Target, the DUF6869 domain-containing protein from Nitriliruptor alkaliphilus: MQEDEGWGAGDLALYWRYVATFREAASRSERLWREASEVPIAAFLADQTSPSATPSEAVWETVMLLIETAPDDDALCWLGAGPVEDLAVHHGNAFIDQFVLAGRRDPRFRAALRCAWLDGASKQVRVALESLRSDR
Starting binder, a 94-residue minibinder: SSIFILIVVRPRPGSIVIRVEIDSDDDDEIDDLFSAIIEALASFDDVTVDRSGPDHLAITASPDVADAVLPVLFPVLGIDDDDFDGVASVRRRR

Backbone model:
């Protein structure tokens, strides 16, 4: 469900539990994998960040909400290597102003960006974002 | 100086991507570590290794194979498996 009014606390809790469950499985050599389709925020992000999508502003709002609610630096890195990277690589030109503004204003967003691989992004996106990743 | 190694494990449809990034001034050290990873993974049939940049290595495998791959990578990269929770950064001395 893409909410017209945004994601509720239950949606966020389910997303971060999914992320925590995946992280715990990886750290204990036991795997508990979930299809993204079983977690509403994860399904929305997978759909909206795909190369063939025409993402709405809701995807940006969702990413920023996850940045705000990420429980620790490793969760920010997870977002950086996941939906942040996917958005930058597949749709970065469409969101370049938002990326630059968030990167200037939000140290949590910058932390996520440092985990993003921009190899597949356009030159314009790579140039705009590289300086924002280097100010650590 | 030090080498920083960042590992992120990411789910993808039907597979797991293990992402290894090495932050080092020494290109030979990066090459040596990536070669050690590739060599350590040579016995796996269902593993794809892709070097997408000079300091980026992606390892793609099914979830079951990835469970076997991660313990092989830990000693190569100097990661303590007790500290790994799908994301790890490690400072490594020469």

Everything below, structures and outcomes alike, was computed; nobody has measured whether any of these designs binds.

The site on the target is mostly helical. One stretch runs from Phe22 to Arg28 and continues into a loop at Ser29. A second helix offers Asp74, Cys77, Trp78, Ala81, Glu85 and Asp86. Beside them lie Arg114, Cys115 and Arg133, with Trp117, Asp119 and Arg136 in loops. It is a mix of greasy patches, aromatic rings and charges of both signs.

In the starting model, the binder's first strand lay along the second helix: its Leu6 packed against target Cys77, its Val8 against target Ala81, and its Arg10 paired with target Asp86. On the second strand, binder Arg19 paired with target Glu85, and binder Glu21 met target Trp117. Binder His56, on strand 4, also touched Trp117 and hydrogen-bonded to target Asp119. Helix 2 and the loop around Asp85 covered the Phe22 to Arg31 side.

Each variant below is compared with the parent sequence, meaning the best design up to that point.

### Variant 1: glutamate 21 to phenylalanine, leucine 70 to tryptophan

With glutamate 21 to phenylalanine and leucine 70 to tryptophan, the predicted affinity of the binder for the target fell by a large margin. In the parent sequence, Glu21 on strand 2 hydrogen-bonded to target Trp117 and lay against its ring, while Leu70 on helix 2 only grazed target Ala26. The model gave no trustworthy placement for the variant, so its new contacts can't be read. Phenylalanine can't replace the lost charge and hydrogen bond, which may have hurt, but the two swaps can't be separated. The parent sequence stayed.

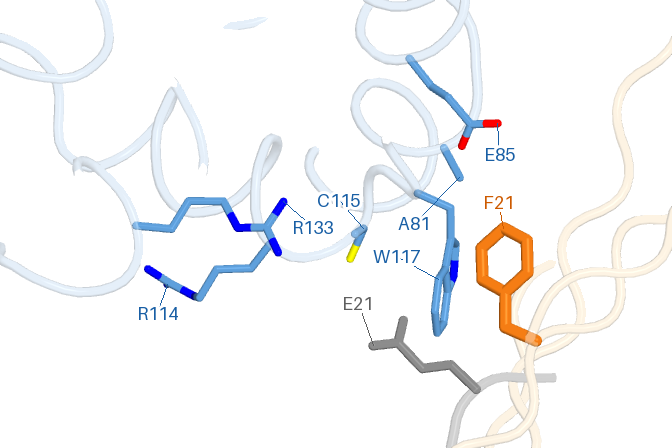
Close-up of glutamate 21 to phenylalanine, with the old side chain in gray, the new one in orange and target residues Ala81, Glu85, Arg114, Cys115, Trp117 and Arg133 in blue. Each close-up shows one of several predicted models, with close polar atoms joined by dashes; a bond that most other predictions lack is treated as absent in the text.

### Variant 2: leucine 57 to lysine, phenylalanine 84 to leucine

Under leucine 57 to lysine and phenylalanine 84 to leucine, predicted binding to the target was about the same. Position 57, on strand 4, had slight contact with target Trp117 before and after. Phe84, in a loop, had brushed target Ala26 and Ser27; Leu84 made no lasting contact. Elsewhere, binder Arg10 lost its links to target Ala81 and Asp86 but gained packing on target Trp78. The contacts don't show why those losses cost so little. The parent sequence was kept.

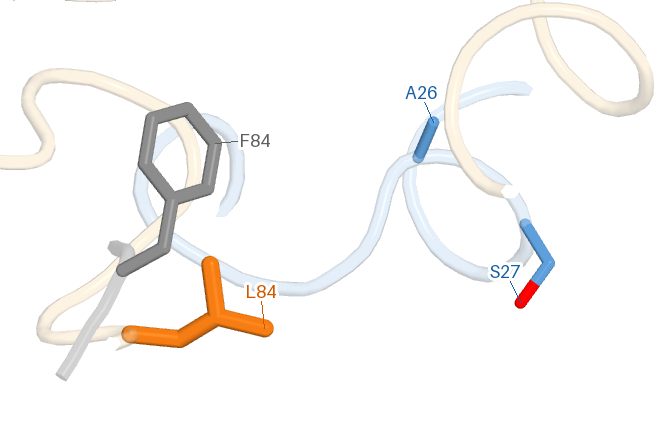
Close-up of phenylalanine 84 to leucine, with target residues Ala26 and Ser27.

### Variant 3: histidine 56 to lysine

In the histidine 56 to lysine variant, predicted recognition of the target was about equal to that of the parent sequence. His56 had packed on target Trp117 and hydrogen-bonded to target Asp119. Lys56 kept the packing and formed a salt bridge with Asp119. Opposite charges suit each other here, though some packing by binder Arg10 and Glu21 was lost, which may have evened things out. The swap was not carried forward.

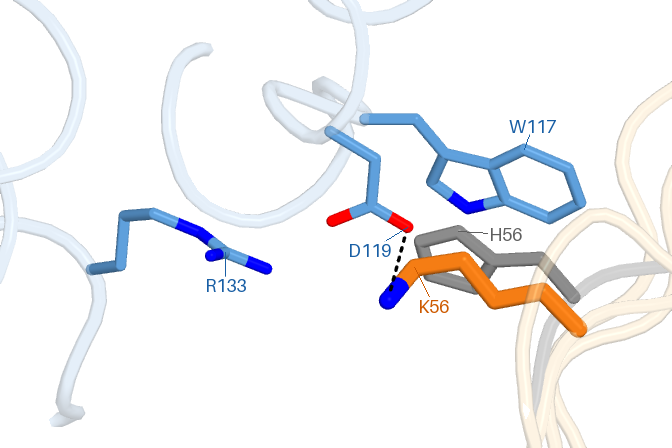
Close-up of histidine 56 to lysine, with target residues Trp117, Asp119 and Arg133.

### Variant 4: leucine 70 to tyrosine

Note: leucine 70 to tyrosine was expected to strengthen the complex with the target, by a plain margin. Leu70 had barely reached target Ala26 from helix 2; Tyr70 packed against it. Binder Asp67, nearby, also came to rest on target Ser29, while Arg10 and Glu21 each lost a packing contact. The likely reason is size: the larger aromatic side chain covered more of the small residues opposite. This variant became the new parent sequence.

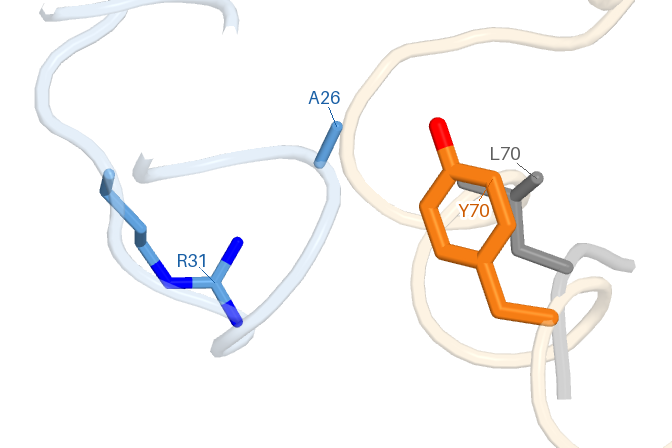
Close-up of leucine 70 to tyrosine, with target residues Ala26 and Arg31.

### Variant 5: valine 9 to tyrosine, arginine 19 to valine

Computed scoring of valine 9 to tyrosine and arginine 19 to valine against the target placed the pair far below the parent sequence. Val9, on strand 1, had packed on target Ala26. Arg19, on strand 2, had paired with target Glu85, hydrogen-bonded to the backbone of target Ala81 and packed on target Trp117. The variant's placement was too uncertain to read. Valine has no charge to offer Glu85, a plausible part of the loss, but tyrosine 9 may share the blame. The parent sequence stood.

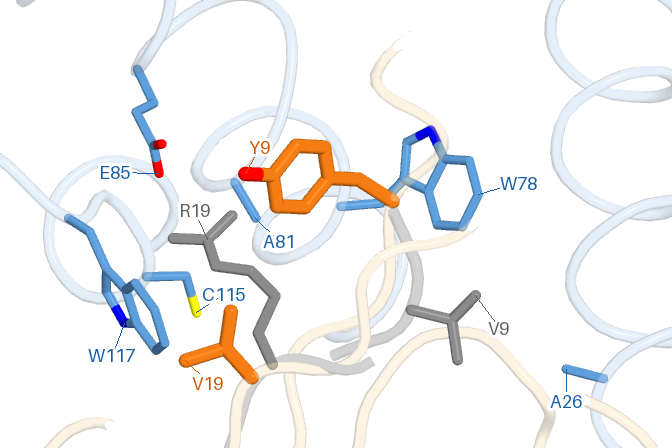
Close-up of valine 9 to tyrosine and arginine 19 to valine, laid onto the earlier design's pose, with target residues Ala26, Trp78, Ala81, Glu85, Cys115 and Trp117.

### Variant 6: isoleucine 16 to valine

For the isoleucine 16 to valine variant, we'd expect binding to be weaker than the parent sequence's. Ile16, on strand 2, packed on target Phe22 and Trp33, and Val16 touched the same two residues. The list of contacts therefore doesn't explain the drop. Valine is one carbon smaller, so it may simply have filled the space between those rings less well. The swap was dropped.

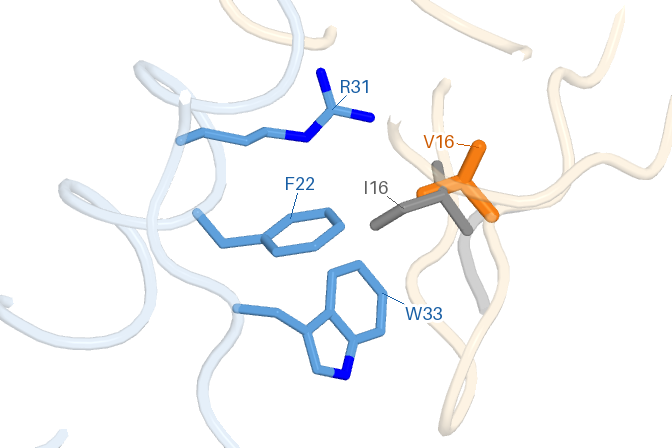
Close-up of isoleucine 16 to valine, with target residues Phe22, Arg31 and Trp33.

### Variant 7: histidine 56 to isoleucine

With histidine 56 to isoleucine, the predicted affinity of the binder for the target fell steeply. His56 had combined packing on target Trp117 with a hydrogen bond to target Asp119. No reliable arrangement came out of the model for Ile56. Isoleucine is greasy and can't hydrogen-bond through its side chain, so it probably left Asp119 without a partner. The parent sequence went on unchanged.

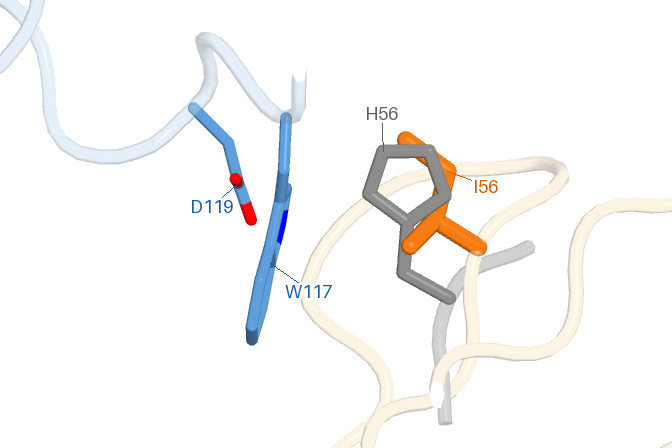
Close-up of histidine 56 to isoleucine, with target residues Trp117 and Asp119.

### Variant 8: histidine 56 to phenylalanine, valine 87 to leucine

Under histidine 56 to phenylalanine and valine 87 to leucine, predicted binding to the target was far worse. Phenylalanine is aromatic like histidine but has no polar group for target Asp119, which may have counted against it. Val87, on strand 5, had packed on target Asp74; leucine is bulkier. The modelled pose was again unreliable, and nothing isolates either swap. The parent sequence was retained.

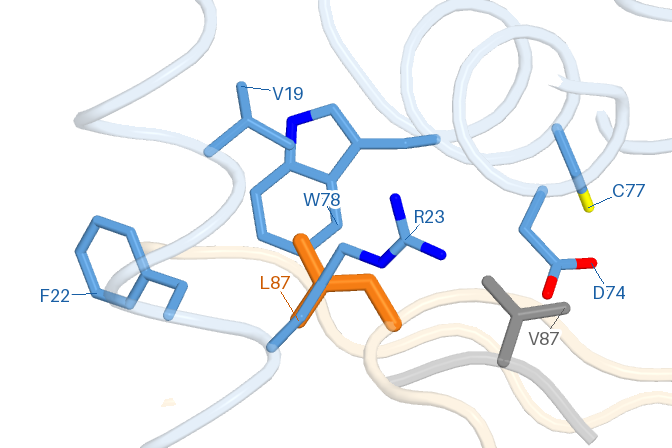
Close-up of valine 87 to leucine, laid onto the earlier design's pose, with target residues Val19, Phe22, Arg23, Asp74, Cys77 and Trp78.

### Variant 9: proline 11 to valine, valine 87 to threonine

In the proline 11 to valine and valine 87 to threonine variant, predicted recognition of the target was poorer than in the parent sequence. Pro11, on strand 1, had packed on target Phe22, Trp33 and Trp78; Val11 kept only Phe22. Thr87 left target Asp74 for target Arg23 and Trp78. Binder Tyr70 also lost its packing on target Ala26. Reduced coverage of the aromatic residues is a reasonable guess at the cause, with credit unassigned between the swaps. Neither was carried forward.

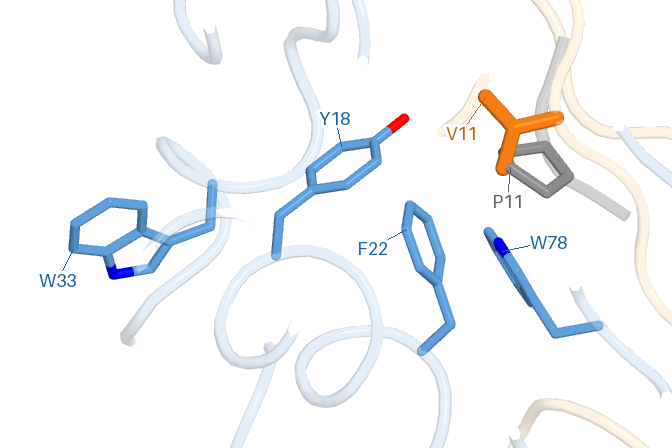
Close-up of proline 11 to valine, with target residues Tyr18, Phe22, Trp33 and Trp78.

### Variant 10: isoleucine 16 to valine, serine 52 to arginine

Note: isoleucine 16 to valine with serine 52 to arginine was expected to weaken the complex with the target greatly. Ser52, on strand 3, had lightly touched target Trp117 and Asp119; Arg52 packed on Trp117. Val16, however, lost steady contact with the target, and binder His56 lost its hydrogen bond to Asp119. The large arginine may have crowded its surroundings, but the valine swap confuses the picture. The parent sequence remained.

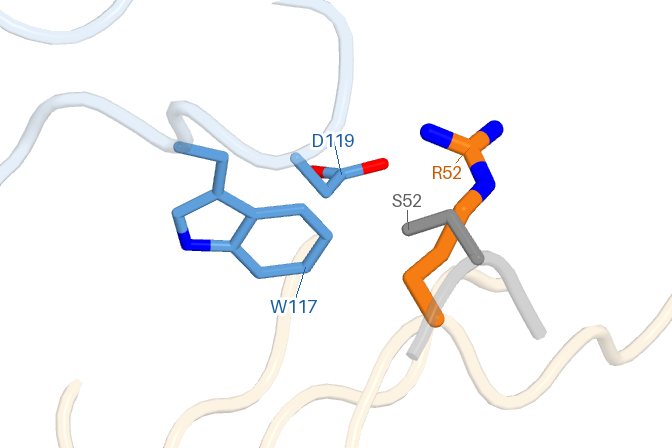
Close-up of serine 52 to arginine, with target residues Trp117 and Asp119.

### Variant 11: glycine 53 to leucine

Computed scoring of glycine 53 to leucine against the target placed it below the parent sequence. Gly53, on strand 3, was only just in reach of target Asp119, and Leu53 packed on it. More contact did not mean better predicted binding. A likely reason is polarity, since a greasy side chain gives a charged aspartate nothing to pair with. The glycine was kept.

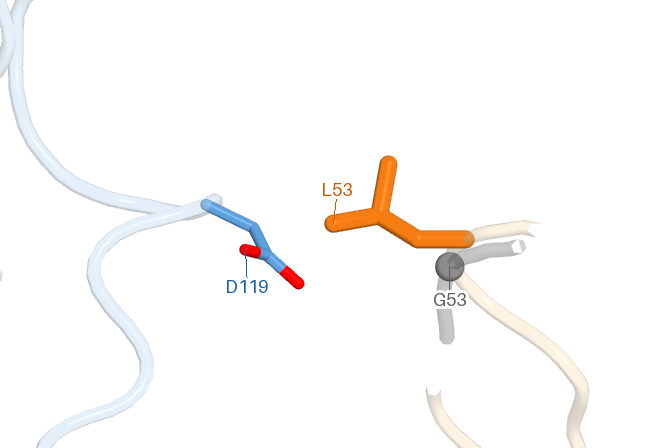
Close-up of glycine 53 to leucine, with target residue Asp119.

### Variant 12: histidine 56 to lysine, aspartate 67 to alanine

For the histidine 56 to lysine and aspartate 67 to alanine variant, we'd expect binding to be plainly stronger than the parent sequence's. Lys56 packed on target Trp117 and formed a salt bridge with target Asp119, despite sitting near the like-charged target Arg133. Ala67, on helix 2, still packed on target Ser29. Binder Glu21 gained a salt bridge with Arg133, and binder Asp64 a hydrogen bond to Ser29. Better charge pairing may explain the gain, but the pair was predicted together, so neither swap earns it alone. This variant became the new parent sequence.

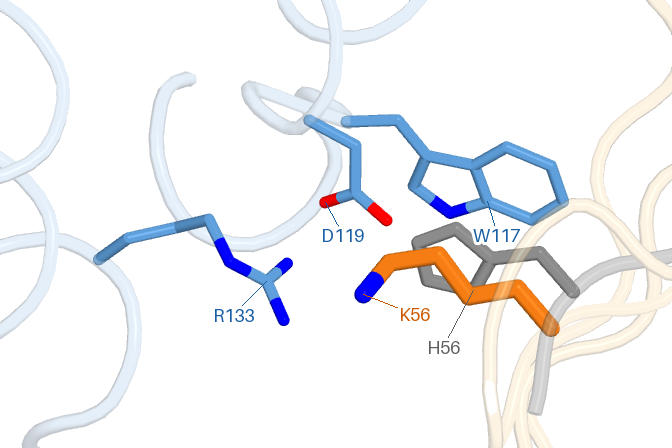
Close-up of histidine 56 to lysine, with target residues Trp117, Asp119 and Arg133.

### Variant 13: valine 20 to proline

With valine 20 to proline, the predicted affinity of the binder for the target dropped sharply. Val20, on strand 2, had only slight contact with target Trp117, so little was at stake there directly. The model gave no dependable pose. Proline lacks the backbone hydrogen that strands use for pairing, so damage to the binder's own fold is the likelier cause. The parent sequence stayed.

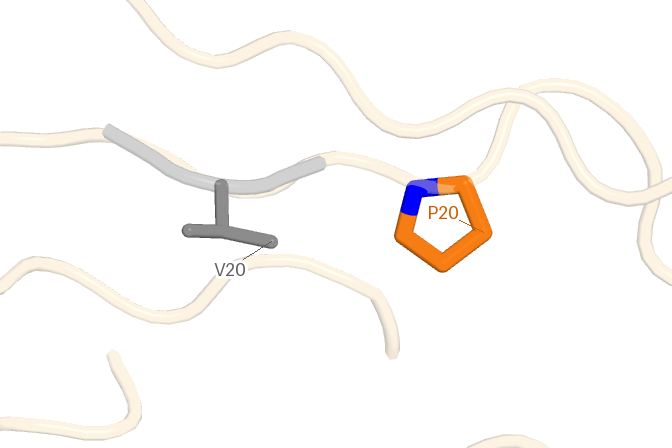
Close-up of valine 20 to proline, laid onto the earlier design's pose, with no target residue close enough to be drawn.

### Variant 14: aspartate 64 to lysine

Under aspartate 64 to lysine, predicted binding to the target was worse. Asp64, on helix 2, had hydrogen-bonded to target Ser29; Lys64 held no steady contact. Binder Glu21 also lost its salt bridge with target Arg133, and Tyr70 its packing on target Ser27. Reversing the charge probably suited this part of the interface poorly. The aspartate was kept.

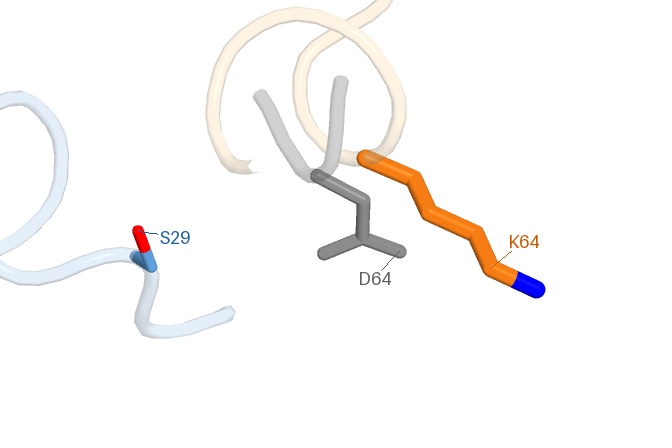
Close-up of aspartate 64 to lysine, with target residue Ser29.

### Variant 15: phenylalanine 4 to tryptophan, lysine 56 to isoleucine

In the phenylalanine 4 to tryptophan and lysine 56 to isoleucine variant, predicted recognition of the target was far poorer than in the parent sequence. Phe4, on strand 1, had no steady contact with the target. Lys56 had its salt bridge with target Asp119, which isoleucine can't form, and that is the more obvious loss. The new pose was too doubtful to interpret, and the tryptophan may also have mattered. Both swaps were discarded.

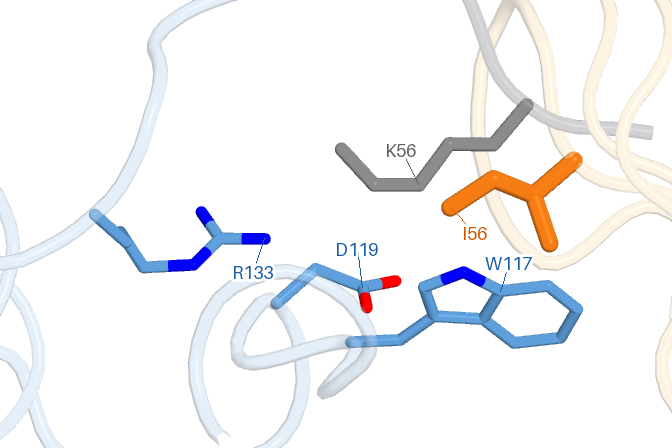
Close-up of lysine 56 to isoleucine, with target residues Trp117, Asp119 and Arg133.

### Variant 16: phenylalanine 84 to leucine

Note: phenylalanine 84 to leucine was expected to weaken the complex with the target severely. Phe84 had packed on target Ser27 and hydrogen-bonded to it through its own backbone. Leu84 kept the packing but not the hydrogen bond, and the whole binder settled differently, losing the salt bridge from Glu21 to target Arg133. Leucine's smaller, non-aromatic side chain may have anchored the loop less well. The same swap, paired with lysine 57, had cost little in the starting design, so its effect seems to depend on context. The parent sequence was kept.

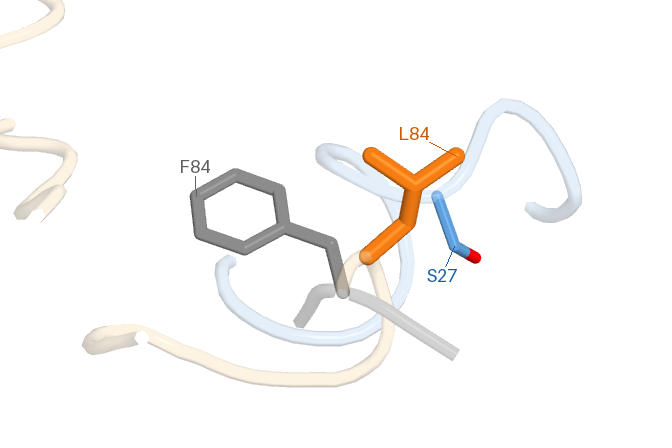
Close-up of phenylalanine 84 to leucine, with target residue Ser27.

### Variant 17: phenylalanine 4 to aspartate, aspartate 85 to asparagine

Computed scoring of phenylalanine 4 to aspartate and aspartate 85 to asparagine against the target placed the pair about level with the parent sequence. Position 4 stayed out of steady contact. Asp85, in the loop, had a salt bridge with target Arg23 but sat close to the like-charged target Asp74. Asn85 gave up the salt bridge and kept the backbone hydrogen bond to Arg23. Losing an attraction and a repulsion together may have balanced out. The parent sequence was not replaced.

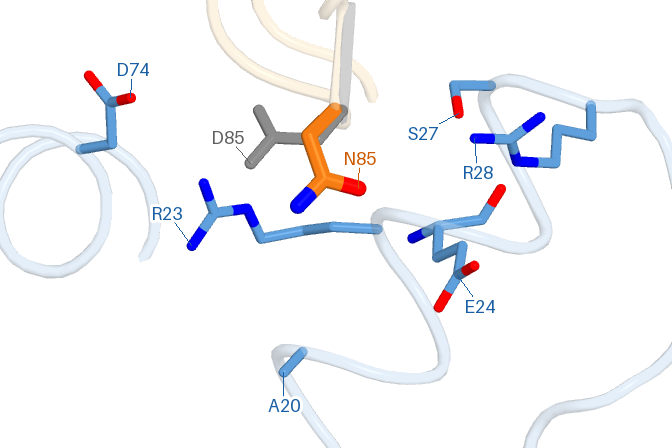
Close-up of aspartate 85 to asparagine, with target residues Ala20, Arg23, Glu24, Ser27, Arg28 and Asp74.

### Variant 18: arginine 19 to lysine, proline 63 to valine

For the arginine 19 to lysine and proline 63 to valine variant, we'd expect binding to be much weaker than the parent sequence's. Lys19 kept the salt bridge with target Glu85 and the packing on target Trp117, and even added a hydrogen bond to the backbone of target Ala81. Val63, on helix 2, packed on target Arg31 and Trp33, where Pro63 had only skimmed Ser29. Binder Asp64 lost its hydrogen bond to Ser29, and Phe84 its packing on Ser27. Those losses look too small to explain the fall, and the swaps can't be told apart. Both were rejected.

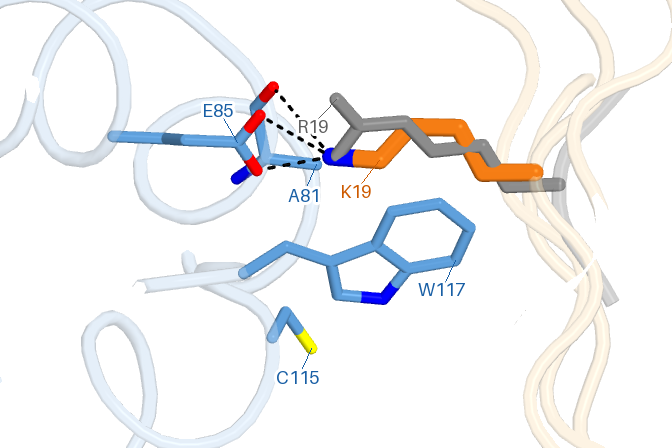
Close-up of arginine 19 to lysine, with target residues Ala81, Glu85, Cys115 and Trp117.

### Variant 19: phenylalanine 4 to glutamate, glycine 86 to tryptophan

With phenylalanine 4 to glutamate and glycine 86 to tryptophan, the predicted affinity of the binder for the target fell heavily. Glu4 made no steady contact. Gly86, in the loop, had lightly touched target Arg23 and Ser27; Trp86 packed on Arg23 and target Trp78. The binder shifted as a whole, though, and lost Leu6 on target Cys115, Val8 on target Ala81 and the salt bridge from Glu21 to target Arg133. Tryptophan's bulk may have pushed the loop away, though glutamate 4 came with it. The parent sequence stood.

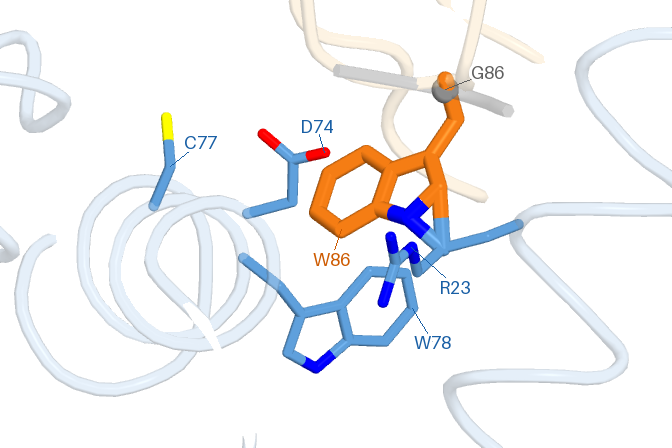
Close-up of glycine 86 to tryptophan, with target residues Arg23, Asp74, Cys77 and Trp78.

### The best design

The best design was the parent sequence from variant 12, with tyrosine 70, lysine 56 and alanine 67: SSIFILIVVRPRPGSIVIRVEIDSDDDDEIDDLFSAIIEALASFDDVTVDRSGPDKLAITASPDVAAAVYPVLFPVLGIDDDDFDGVASVRRRR

It was predicted to bind far better than the starting binder, with a confident modelled interface. Its Tyr70 side chain hydrogen-bonded to the backbone of target Ala26 and packed on target Ser27. Lys56 paired with target Asp119, and Glu21 with target Arg114 and Arg133.

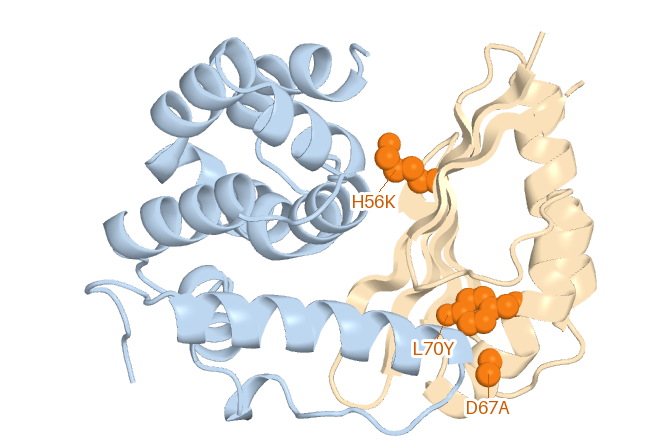
The whole final complex, with the target in pale blue, the binder in pale orange and the side chains that differ from the start as orange spheres.

### What this target wants from a binder

The predictions favor a polar or positive side chain at position 56, facing target Trp117 and Asp119. Histidine and lysine both served; isoleucine failed alone, and phenylalanine failed alongside another swap. At position 70, they favor tyrosine over leucine against target Ala26 and Ser27. Tryptophan there was only seen in a poor double variant.

Isoleucine at 16 is favored over valine, and an acidic residue at 64 over lysine. Phenylalanine at 84 looks worth keeping in the final design, although leucine was tolerated in the earlier one. Arginine 19 facing target Glu85, glutamate 21 facing target Arg133, and proline 11 against the target's aromatic residues also look worth keeping, but their replacements were only seen in pairs.

The predictions advise against proline in strand 2 at position 20 and a greasy side chain at 53 beside target Asp119. Bulk at 52 or 86 is suspect rather than condemned, since those swaps had company. Finally, extra contact was no guarantee: leucine 53 touched more of the target and was still predicted to bind less well.